User: The target is 6,7-dimethyl-8-ribityllumazine synthase.

Target sequence: MKVLEGSVAAPNAKVAVVIARFNSFINESLLEGAIDALKRIGQVKDENITIVRTPGAYELPLVARRLAESKKFDAIVALGTVIRGGTAHFEYVAGEASSGLGKVAMDAEIPVAFGVLTTENIEQAIERAGTKAGNKGAEAALTALEMVNLIQQIDAA

Starting minibinder: GLEALEFRLENFKDIKIYVKQNKKELAAMLKRVKDNKDKYEPEEYEALKAKIEKGQRYNAQDKIFVKREIARTKRMIAEYKAEHGQ

The predicted pose of the binder on its target:
Amino acid sequence: MKVLEGSVAAPNAKVAVVIARFNSFINESLLEGAIDALKRIGQVKDENITIVRTPGAYELPLVARRLAESKKFDAIVALGTVIRGGTAHFEYVAGEASSGLGKVAMDAEIPVAFGVLTTENIEQAIERAGTKAGNKGAEAALTALEMVNLIQQIDAA
Amino acid sequence: GLEALEFRLENFKDIKIYVKQNKKELAAMLKRVKDNKDKYEPEEYEALKAKIEKGQRYNAQDKIFVKREIARTKRMIAEYKAEHGQ
Repeated sequence: MKVLEGSVAAPNAKVAVVIARFNSFINESLLEGAIDALKRIGQVKDENITIVRTPGAYELPLVARRLAESKKFDAIVALGTVIRGGTAHFEYVAGEASSGLGKVAMDAEIPVAFGVLTTENIEQAIERAGTKAGNKGAEAALTALEMVNLIQQIDAA
Repeated sequence: GLEALEFRLENFKDIKIYVKQNKKELAAMLKRVKDNKDKYEPEEYEALKAKIEKGQRYNAQDKIFVKREIARTKRMIAEYKAEHGQ
């Protein structure tokens, strides 16, 4: 029985972090968690991390596609926050962003990890966006690195 | 196209609604924390207060950003219609 399993340390990985501007307070916390995970746990070099900002979640798939097509990155971490309520339109846009990011991942053949915090209101978002261990940005970053390593093992097998 | 621009405009209008809602909720959170100051250790109180106040500053930045993007998108729509006789 042969088991392929990616570690999370990827010191030579080039990572693009794509982050929606709106809900900036929460999204900056997600970014902080993602960067901490990339550098402290993943050992990713500072010069290999590129941060790209979009106006909102609707723009995430297009930007991720352009970054993947550039062939400059080994993984993409997409960050955003959806606060439920108000209208169904916003939740629909967030769902379409997720679907579009999935298509980018399959088409570009590199990991695209989606780190979206979903809450009922901003108070819940503040409560959930705080610890690095529970941070959705950190979780997405580690998933991306694990996938970089796993794909390398698959390709070498 | 015009449909993509109109969709973009509606997204920003929804964001504007959320910015207003976030402003109200952050203010209510800050008031509750201040009204219950004695229930916190001093360092805990100052940290929580500072975190909420930081959220208020970021939300104010979001308000400025979304107003600018709405205006820009409306201009792009008007330019599209002028170029296409609409």

Reply: All structures and binding effects here are computed predictions, not experimental findings.

User: The first round makes N11I and L26K. Binder Asn11 hydrogen-bonds to target His89, and binder Leu26 rests on target Ile122. Is this variant predicted to be a poorer binder than the start?

Reply: Yes, far poorer by prediction, so the start remains the incumbent. No reliable bound structure emerges, leaving no contacts to explain the loss.

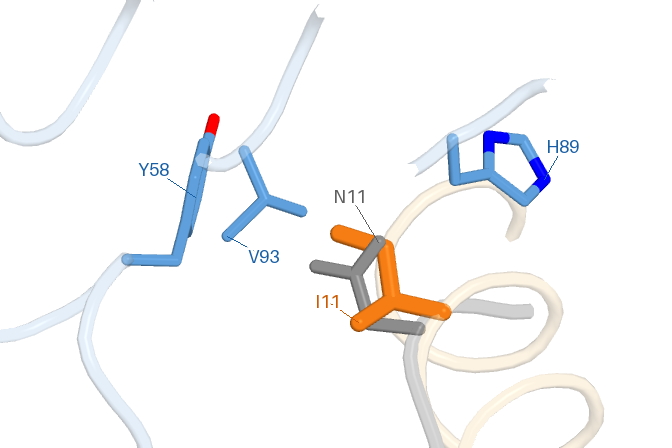
N11I near target Tyr58, His89 and Val93, with the old side chain gray, the new one orange and target residues blue. In every panel, a dashed line is a polar contact in that particular model; only those that persist from model to model count as bonds in the text.

User: Next come K51Y and F65A. Binder Lys51 touches target Ile126 and hydrogen-bonds to its backbone, while binder Phe65 lies against target Arg21 and Pro55. Which is predicted to bind more tightly, variant or incumbent?

Reply: The variant, by far, and it becomes the incumbent. The new tyrosine meets target Phe25 and the alanine meets target Phe22, which trades binder Tyr18 and Val19 for Phe12 and Val66. Aromatic packing and reduced crowding may both help, though neither edit is tested alone.

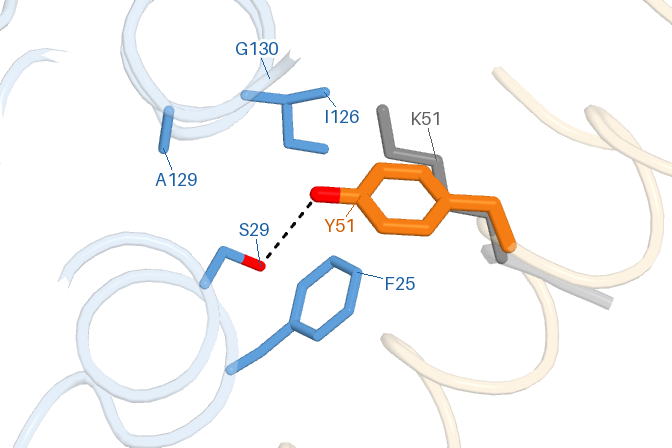
K51Y beside target Phe25 and Ile126.

User: What affinity change is expected from N11R and L48K? Binder Asn11 now leans on target His89, and binder Leu48 has no lasting target contact.

Reply: An increase is expected, and both edits carry forward. The arginine reaches target Tyr58 and Val93 and forms a salt bridge with target Glu59, while the lysine stays off the interface. The new charge pair is a plausible cause, although the edits come together.

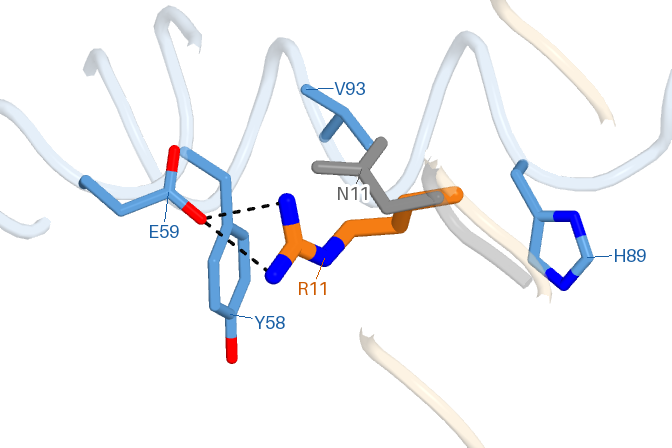
N11R among target Tyr58, Glu59, His89 and Val93.

User: Now take Q21T and A65V. Binder Gln21 grazes target Arg84 and Gly85, and binder Ala65 touches target Phe22. Is the variant modelled as a poorer binder than the incumbent?

Reply: No, it is predicted to be equivalent, and the incumbent stays. The threonine makes no stable contact, while the valine still meets target Phe22, suggesting room there for a small branched side chain.

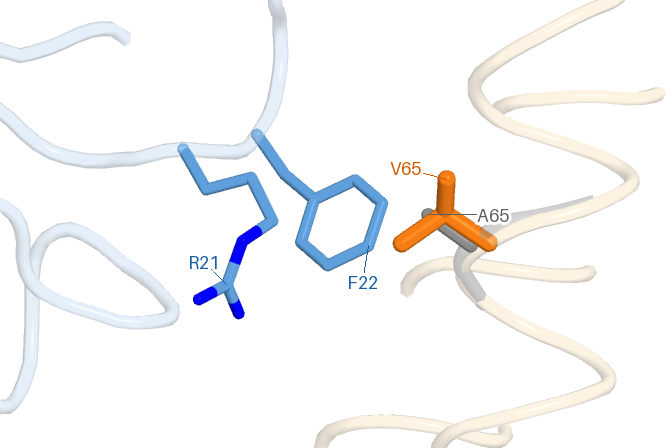
A65V beside target Arg21 and Phe22.

User: With R32H and Y58Q, which is expected to bind more tightly, variant or incumbent? Binder Arg32 forms a salt bridge with target Glu123, and binder Tyr58 covers target Ser24, Phe25 and Glu28.

Reply: The incumbent, by a wide predicted margin. The histidine loses the bridge, and the glutamine keeps only target Phe25. A shorter, mostly neutral histidine probably cannot replace arginine, and glutamine lacks the ring's broad surface.

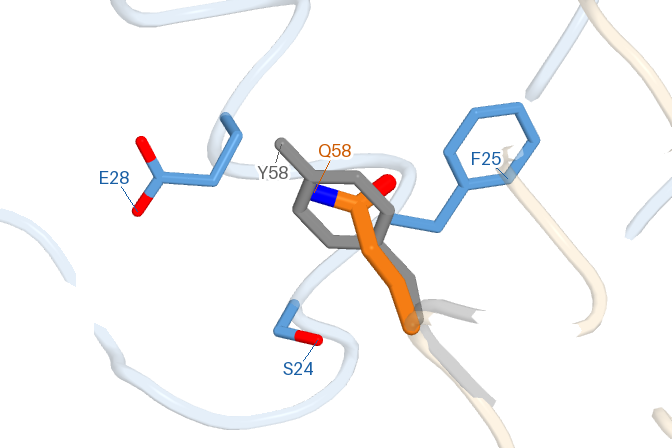
Y58Q against target Ser24, Phe25 and Glu28.

User: What is the expected affinity change for M29H and A65F? Binder Met29 lies across target Glu123 and Ile126, and binder Ala65 sits on target Phe22.

Reply: A large predicted decrease, so neither is kept. The histidine holds only target Glu123, and the phenylalanine meets target Arg21 instead of Phe22. Lost hydrophobic contact at 29 and restored bulk at 65 could each contribute.

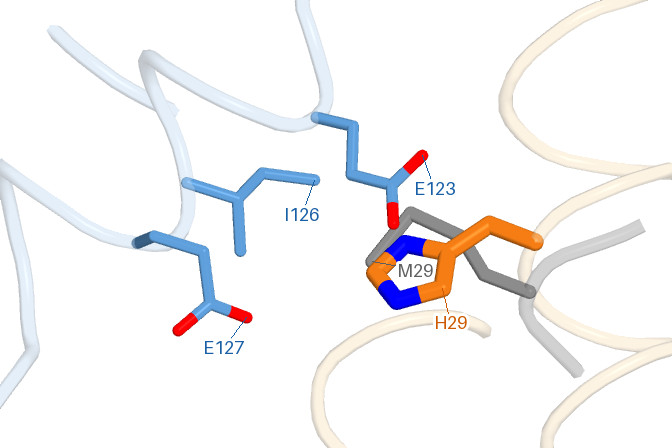
M29H near target Glu123, Ile126 and Glu127.

User: This round pairs F12P with N22A. Binder Phe12 contacts target Phe22 and Pro55, while binder Asn22 hydrogen-bonds to target Asn23 and touches target Ile122. Is this predicted to be a poorer binder?

Reply: Yes, it is modelled as much poorer, and the incumbent holds. The proline has no steady partner, and the alanine only brushes target Ile122. Proline may distort the first helix, and alanine cannot supply the side-chain hydrogen bond.

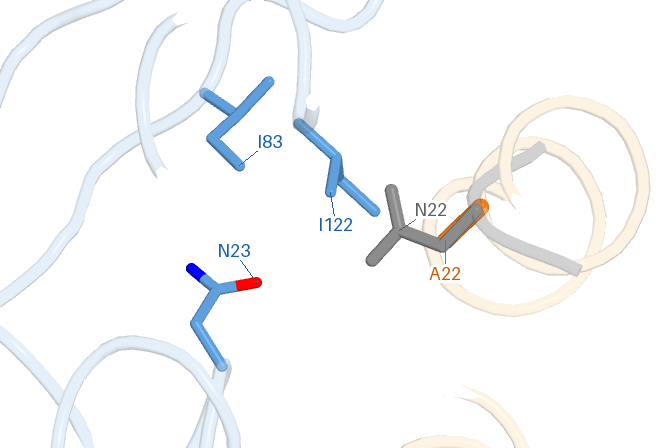
N22A near target Asn23, Ile83 and Ile122.

User: Consider N22Q and E25D. Binder Asn22 and Glu25 both touch target Ile122, and the asparagine bonds to target Asn23. Is the variant or the incumbent expected to bind more tightly?

Reply: The incumbent is predicted to, and it stays. Both new residues keep the same partners, so the contacts do not explain the drop.

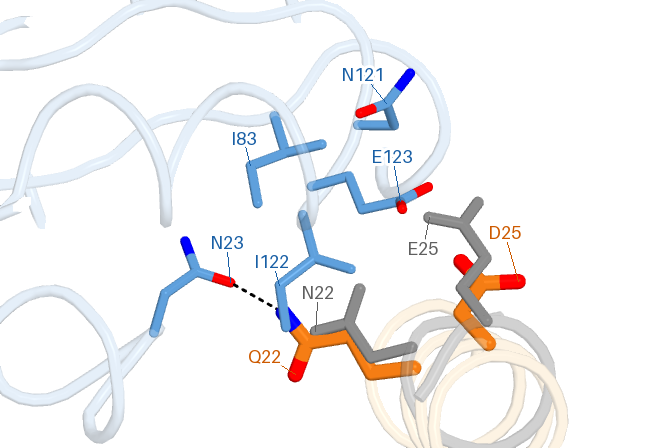
N22Q and E25D near target Asn23 and Ile122.

User: What affinity change is expected with I15V and E25Q? Binder Ile15 rests on target Phe22, and binder Glu25 on target Ile122.

Reply: None to speak of is predicted, so the incumbent remains. Both contacts persist, and the glutamine adds a hydrogen bond to the backbone of target Ile122. Binder position 25 seems not to need a negative charge.

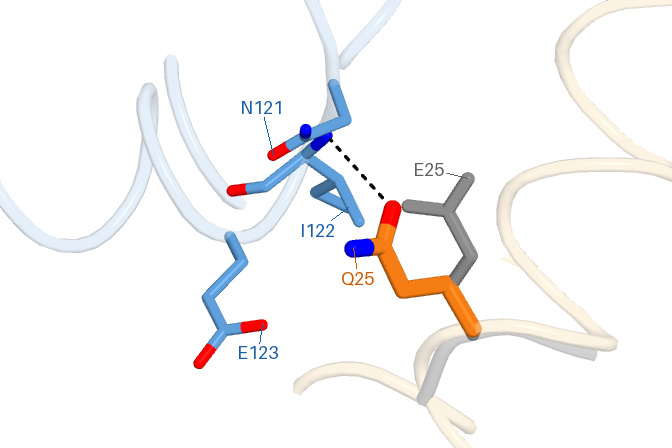
E25Q beside target Asn121, Ile122 and Glu123.

User: Next are N22G and G55Y. Binder Asn22 engages target Asn23 and Ile122, while binder Gly55 scarcely reaches target Phe25. Is the variant expected to be a poorer binder?

Reply: Yes, far poorer in the prediction, and it is set aside. Its placement is too uncertain to read contacts from. On general grounds, glycine could loosen the first helix, and tyrosine could crowd the interface.

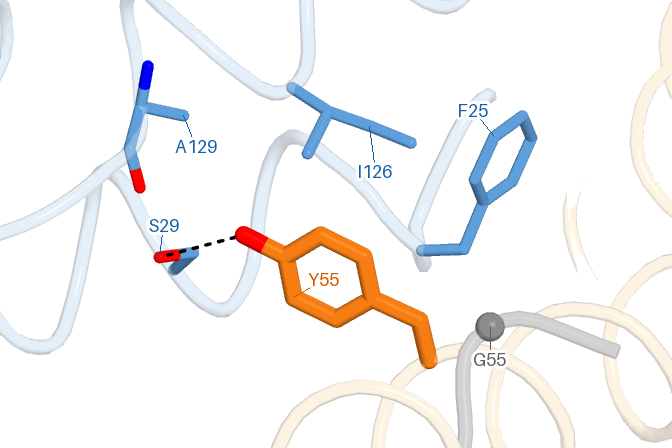
G55Y near target Phe25, Ser29, Ile126 and Ala129.

User: Compare N22M plus A65Y with the incumbent, where binder Asn22 bonds to target Asn23 and binder Ala65 meets target Phe22. Which is predicted to bind more tightly?

Reply: The incumbent keeps a large computed lead. The methionine touches target Ile122 but loses the hydrogen bond. The tyrosine lies on target Arg21 and Pro55, while binder Phe12, Val66 and Glu69 all lose target Phe22. As with phenylalanine, a ring at 65 may prevent close seating.

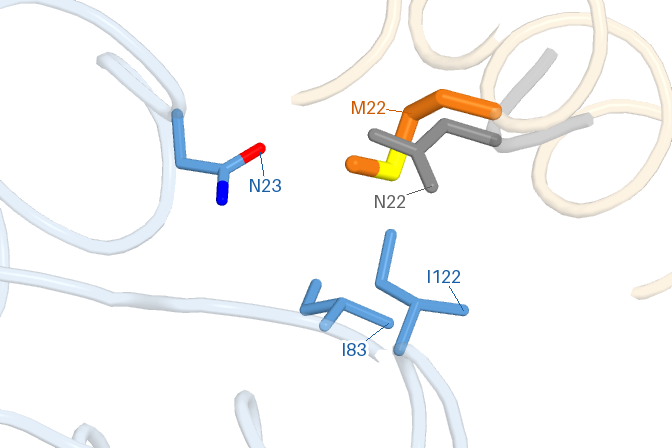
N22M beside target Asn23, Ile83 and Ile122.

User: How is affinity expected to change with Y18F and G55V? Binder Tyr18 lies on target Ile83 and Gly85, and binder Gly55 skims target Phe25.

Reply: It is expected to fall sharply, so both are dropped. The phenylalanine keeps the tyrosine's partners and the valine meets target Phe25 and Ile126, but binder Asn22 loses its bond to target Asn23. Bulk at 55 may shift the binder, though the missing hydroxyl could also matter.

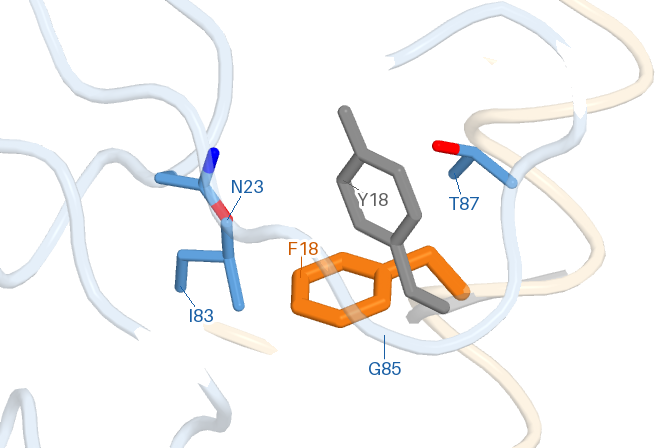
Y18F near target Ile83, Gly85 and Thr87.

User: Now come F7S and V66I. Binder Phe7 touches target Tyr58 and Tyr92, and binder Val66 touches target Phe22. Is this variant predicted to be a poorer binder?

Reply: No, it is modelled as equivalent, and the incumbent stays. The serine loses the ring's contacts, while the isoleucine keeps target Phe22. This suggests that the ring at 7 contributes little, unless the other edit compensates.

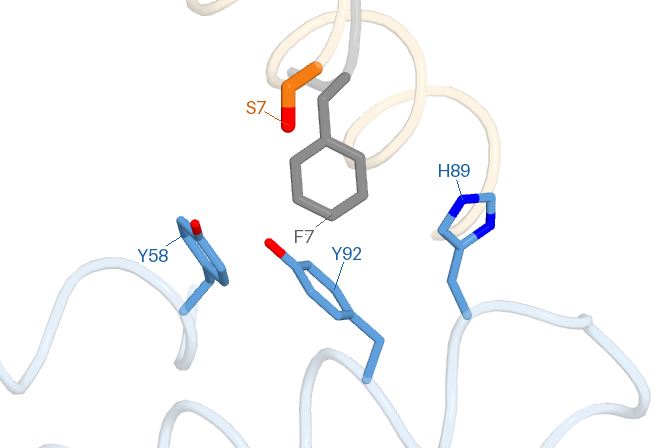
F7S near target Tyr58, His89 and Tyr92.

User: With M29L and G55A, is the variant or the incumbent expected to bind more tightly? Binder Met29 spans target Glu123 and Ile126, and binder Gly55 just reaches target Phe25.

Reply: The prediction favors the incumbent, which is retained. The leucine only grazes target Glu123, and the alanine presses on target Phe25. Leucine may lack methionine's reach, and even a methyl group may crowd position 55.

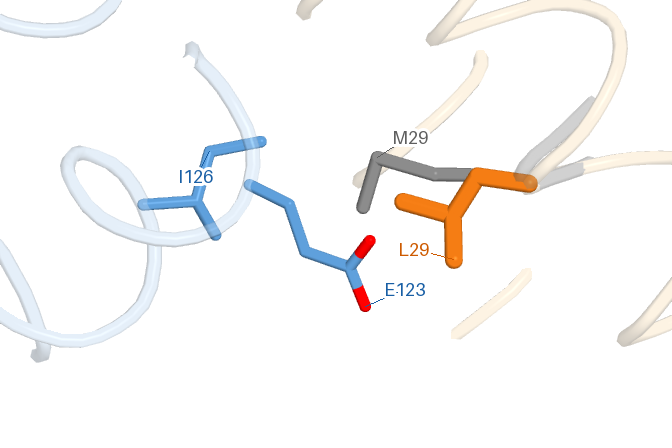
M29L beside target Glu123 and Ile126.

User: What is the expected affinity change for Y18V and L26F? Binder Tyr18 contacts target Ile83 and Gly85, and binder Leu26 contacts target Ile122.

Reply: A predicted increase, making this the incumbent. The valine keeps target Ile83, and the phenylalanine spans target Phe25 and Ile122. Binder Tyr51 also gains target Ile126, and binder Asp62 bonds to the backbone of target Asn23. Together the edits may let the binder cover this hydrophobic patch more fully.

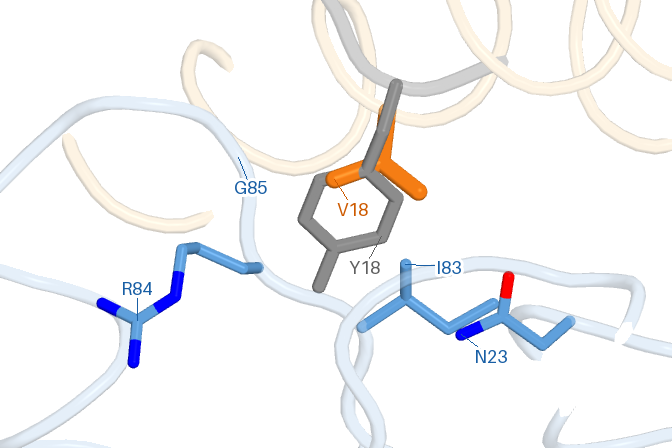
Y18V near target Ile83, Arg84 and Gly85.

User: Take F12L and Y51H. Binder Phe12 sits against target Phe22 and Pro55, and binder Tyr51 against target Phe25 and Ile126. Is the variant modelled as a poorer binder than the new incumbent?

Reply: No, predicted binding is about equal, and neither edit is adopted. The leucine keeps target Phe22 and the histidine keeps target Phe25, which may be the contacts that matter most at these positions.

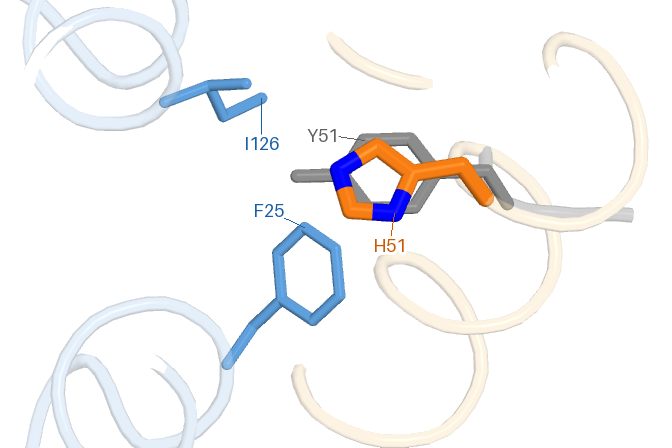
Y51H beside target Phe25 and Ile126.

User: Compare G55I plus Y58L with the incumbent. Binder Gly55 brushes target Phe25, and binder Tyr58 covers target Ser24, Phe25 and Glu28. Which is expected to bind more tightly?

Reply: The incumbent, which stays far ahead in predicted binding. Both new residues touch target Phe25, and the leucine also meets target Glu28 and bonds through its backbone to target Ser24. However, binder Asn22 loses its hydrogen bond and binder Arg32 its salt bridge. Crowding along the second helix may displace the first.

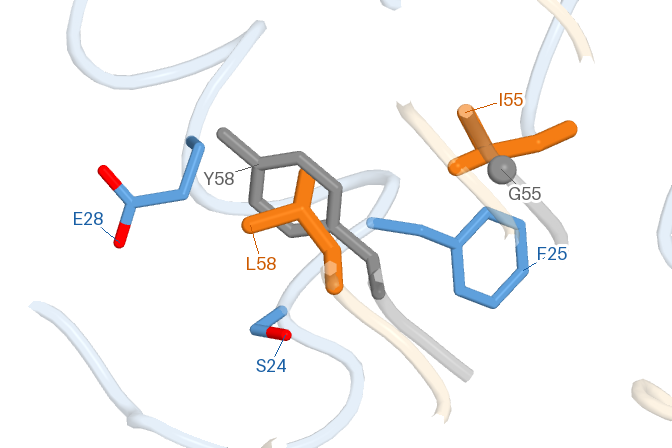
Y58L and G55I near target Ser24, Phe25 and Glu28.

User: What affinity change is expected from I15V and I17R? Binder Ile15 touches target Phe22, and binder Ile17 grazes target Gly85.

Reply: Essentially none is predicted, so the incumbent stands. The valine keeps target Phe22, and the arginine finds no lasting partner. Position 15 again appears to tolerate a slightly smaller hydrophobic residue.

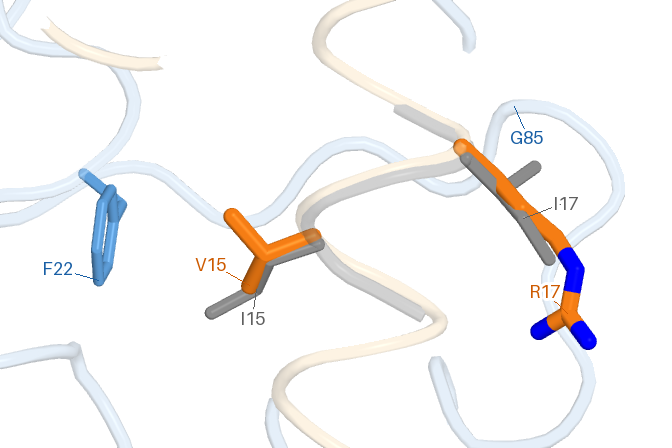
I15V and I17R near target Phe22 and Gly85.

User: Which design ranks best overall?

Reply: The one carrying N11R, Y18V, L26F, L48K, K51Y and F65A. It is predicted to bind far better than the start, with a confidently modelled interface.

Its sequence: GLEALEFRLERFKDIKIVVKQNKKEFAAMLKRVKDNKDKYEPEEYEAKKAYIEKGQRYNAQDKIAVKREIARTKRMIAEYKAEHGQ

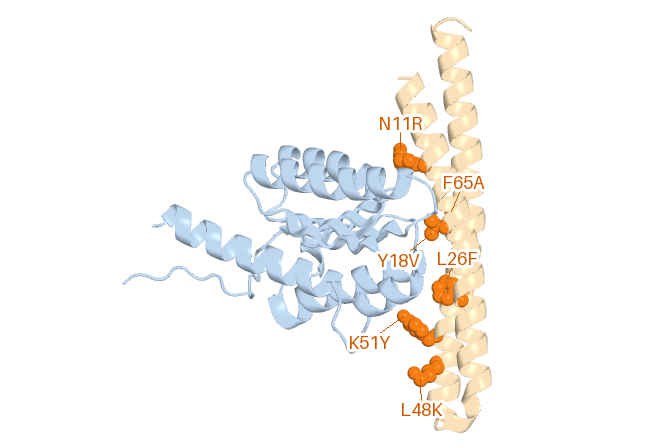
The whole final complex, with the target pale blue, the binder pale orange and side chains that differ from the start as orange spheres.

User: What does this target want from a binder?

Reply: The predictions favor hydrophobic cover for two patches, though paired edits make each position's role an inference. Target Phe25, Ile122 and Ile126 suit rings at binder positions 26, 51 and 58 and a long methionine at 29. Target Phe22 suits hydrophobic residues at binder positions 12, 15 and 66, with a small alanine or valine at 65.

Polar contacts surround these patches. The favored design pairs binder Arg11 with target Glu59, binder Arg32 with target Glu123, and binder Asn22 with target Asn23. Binder Asp14 and Asp62 add hydrogen bonds but are never varied. Binder positions 7, 17 and 21 look tolerant.

The predictions argue against rings at binder position 65, anything larger than glycine at 55, and probably proline within the first helix. They also favor keeping binder Asn22, Met29, Arg32 and Tyr58, since every variant that replaces one ranks lower.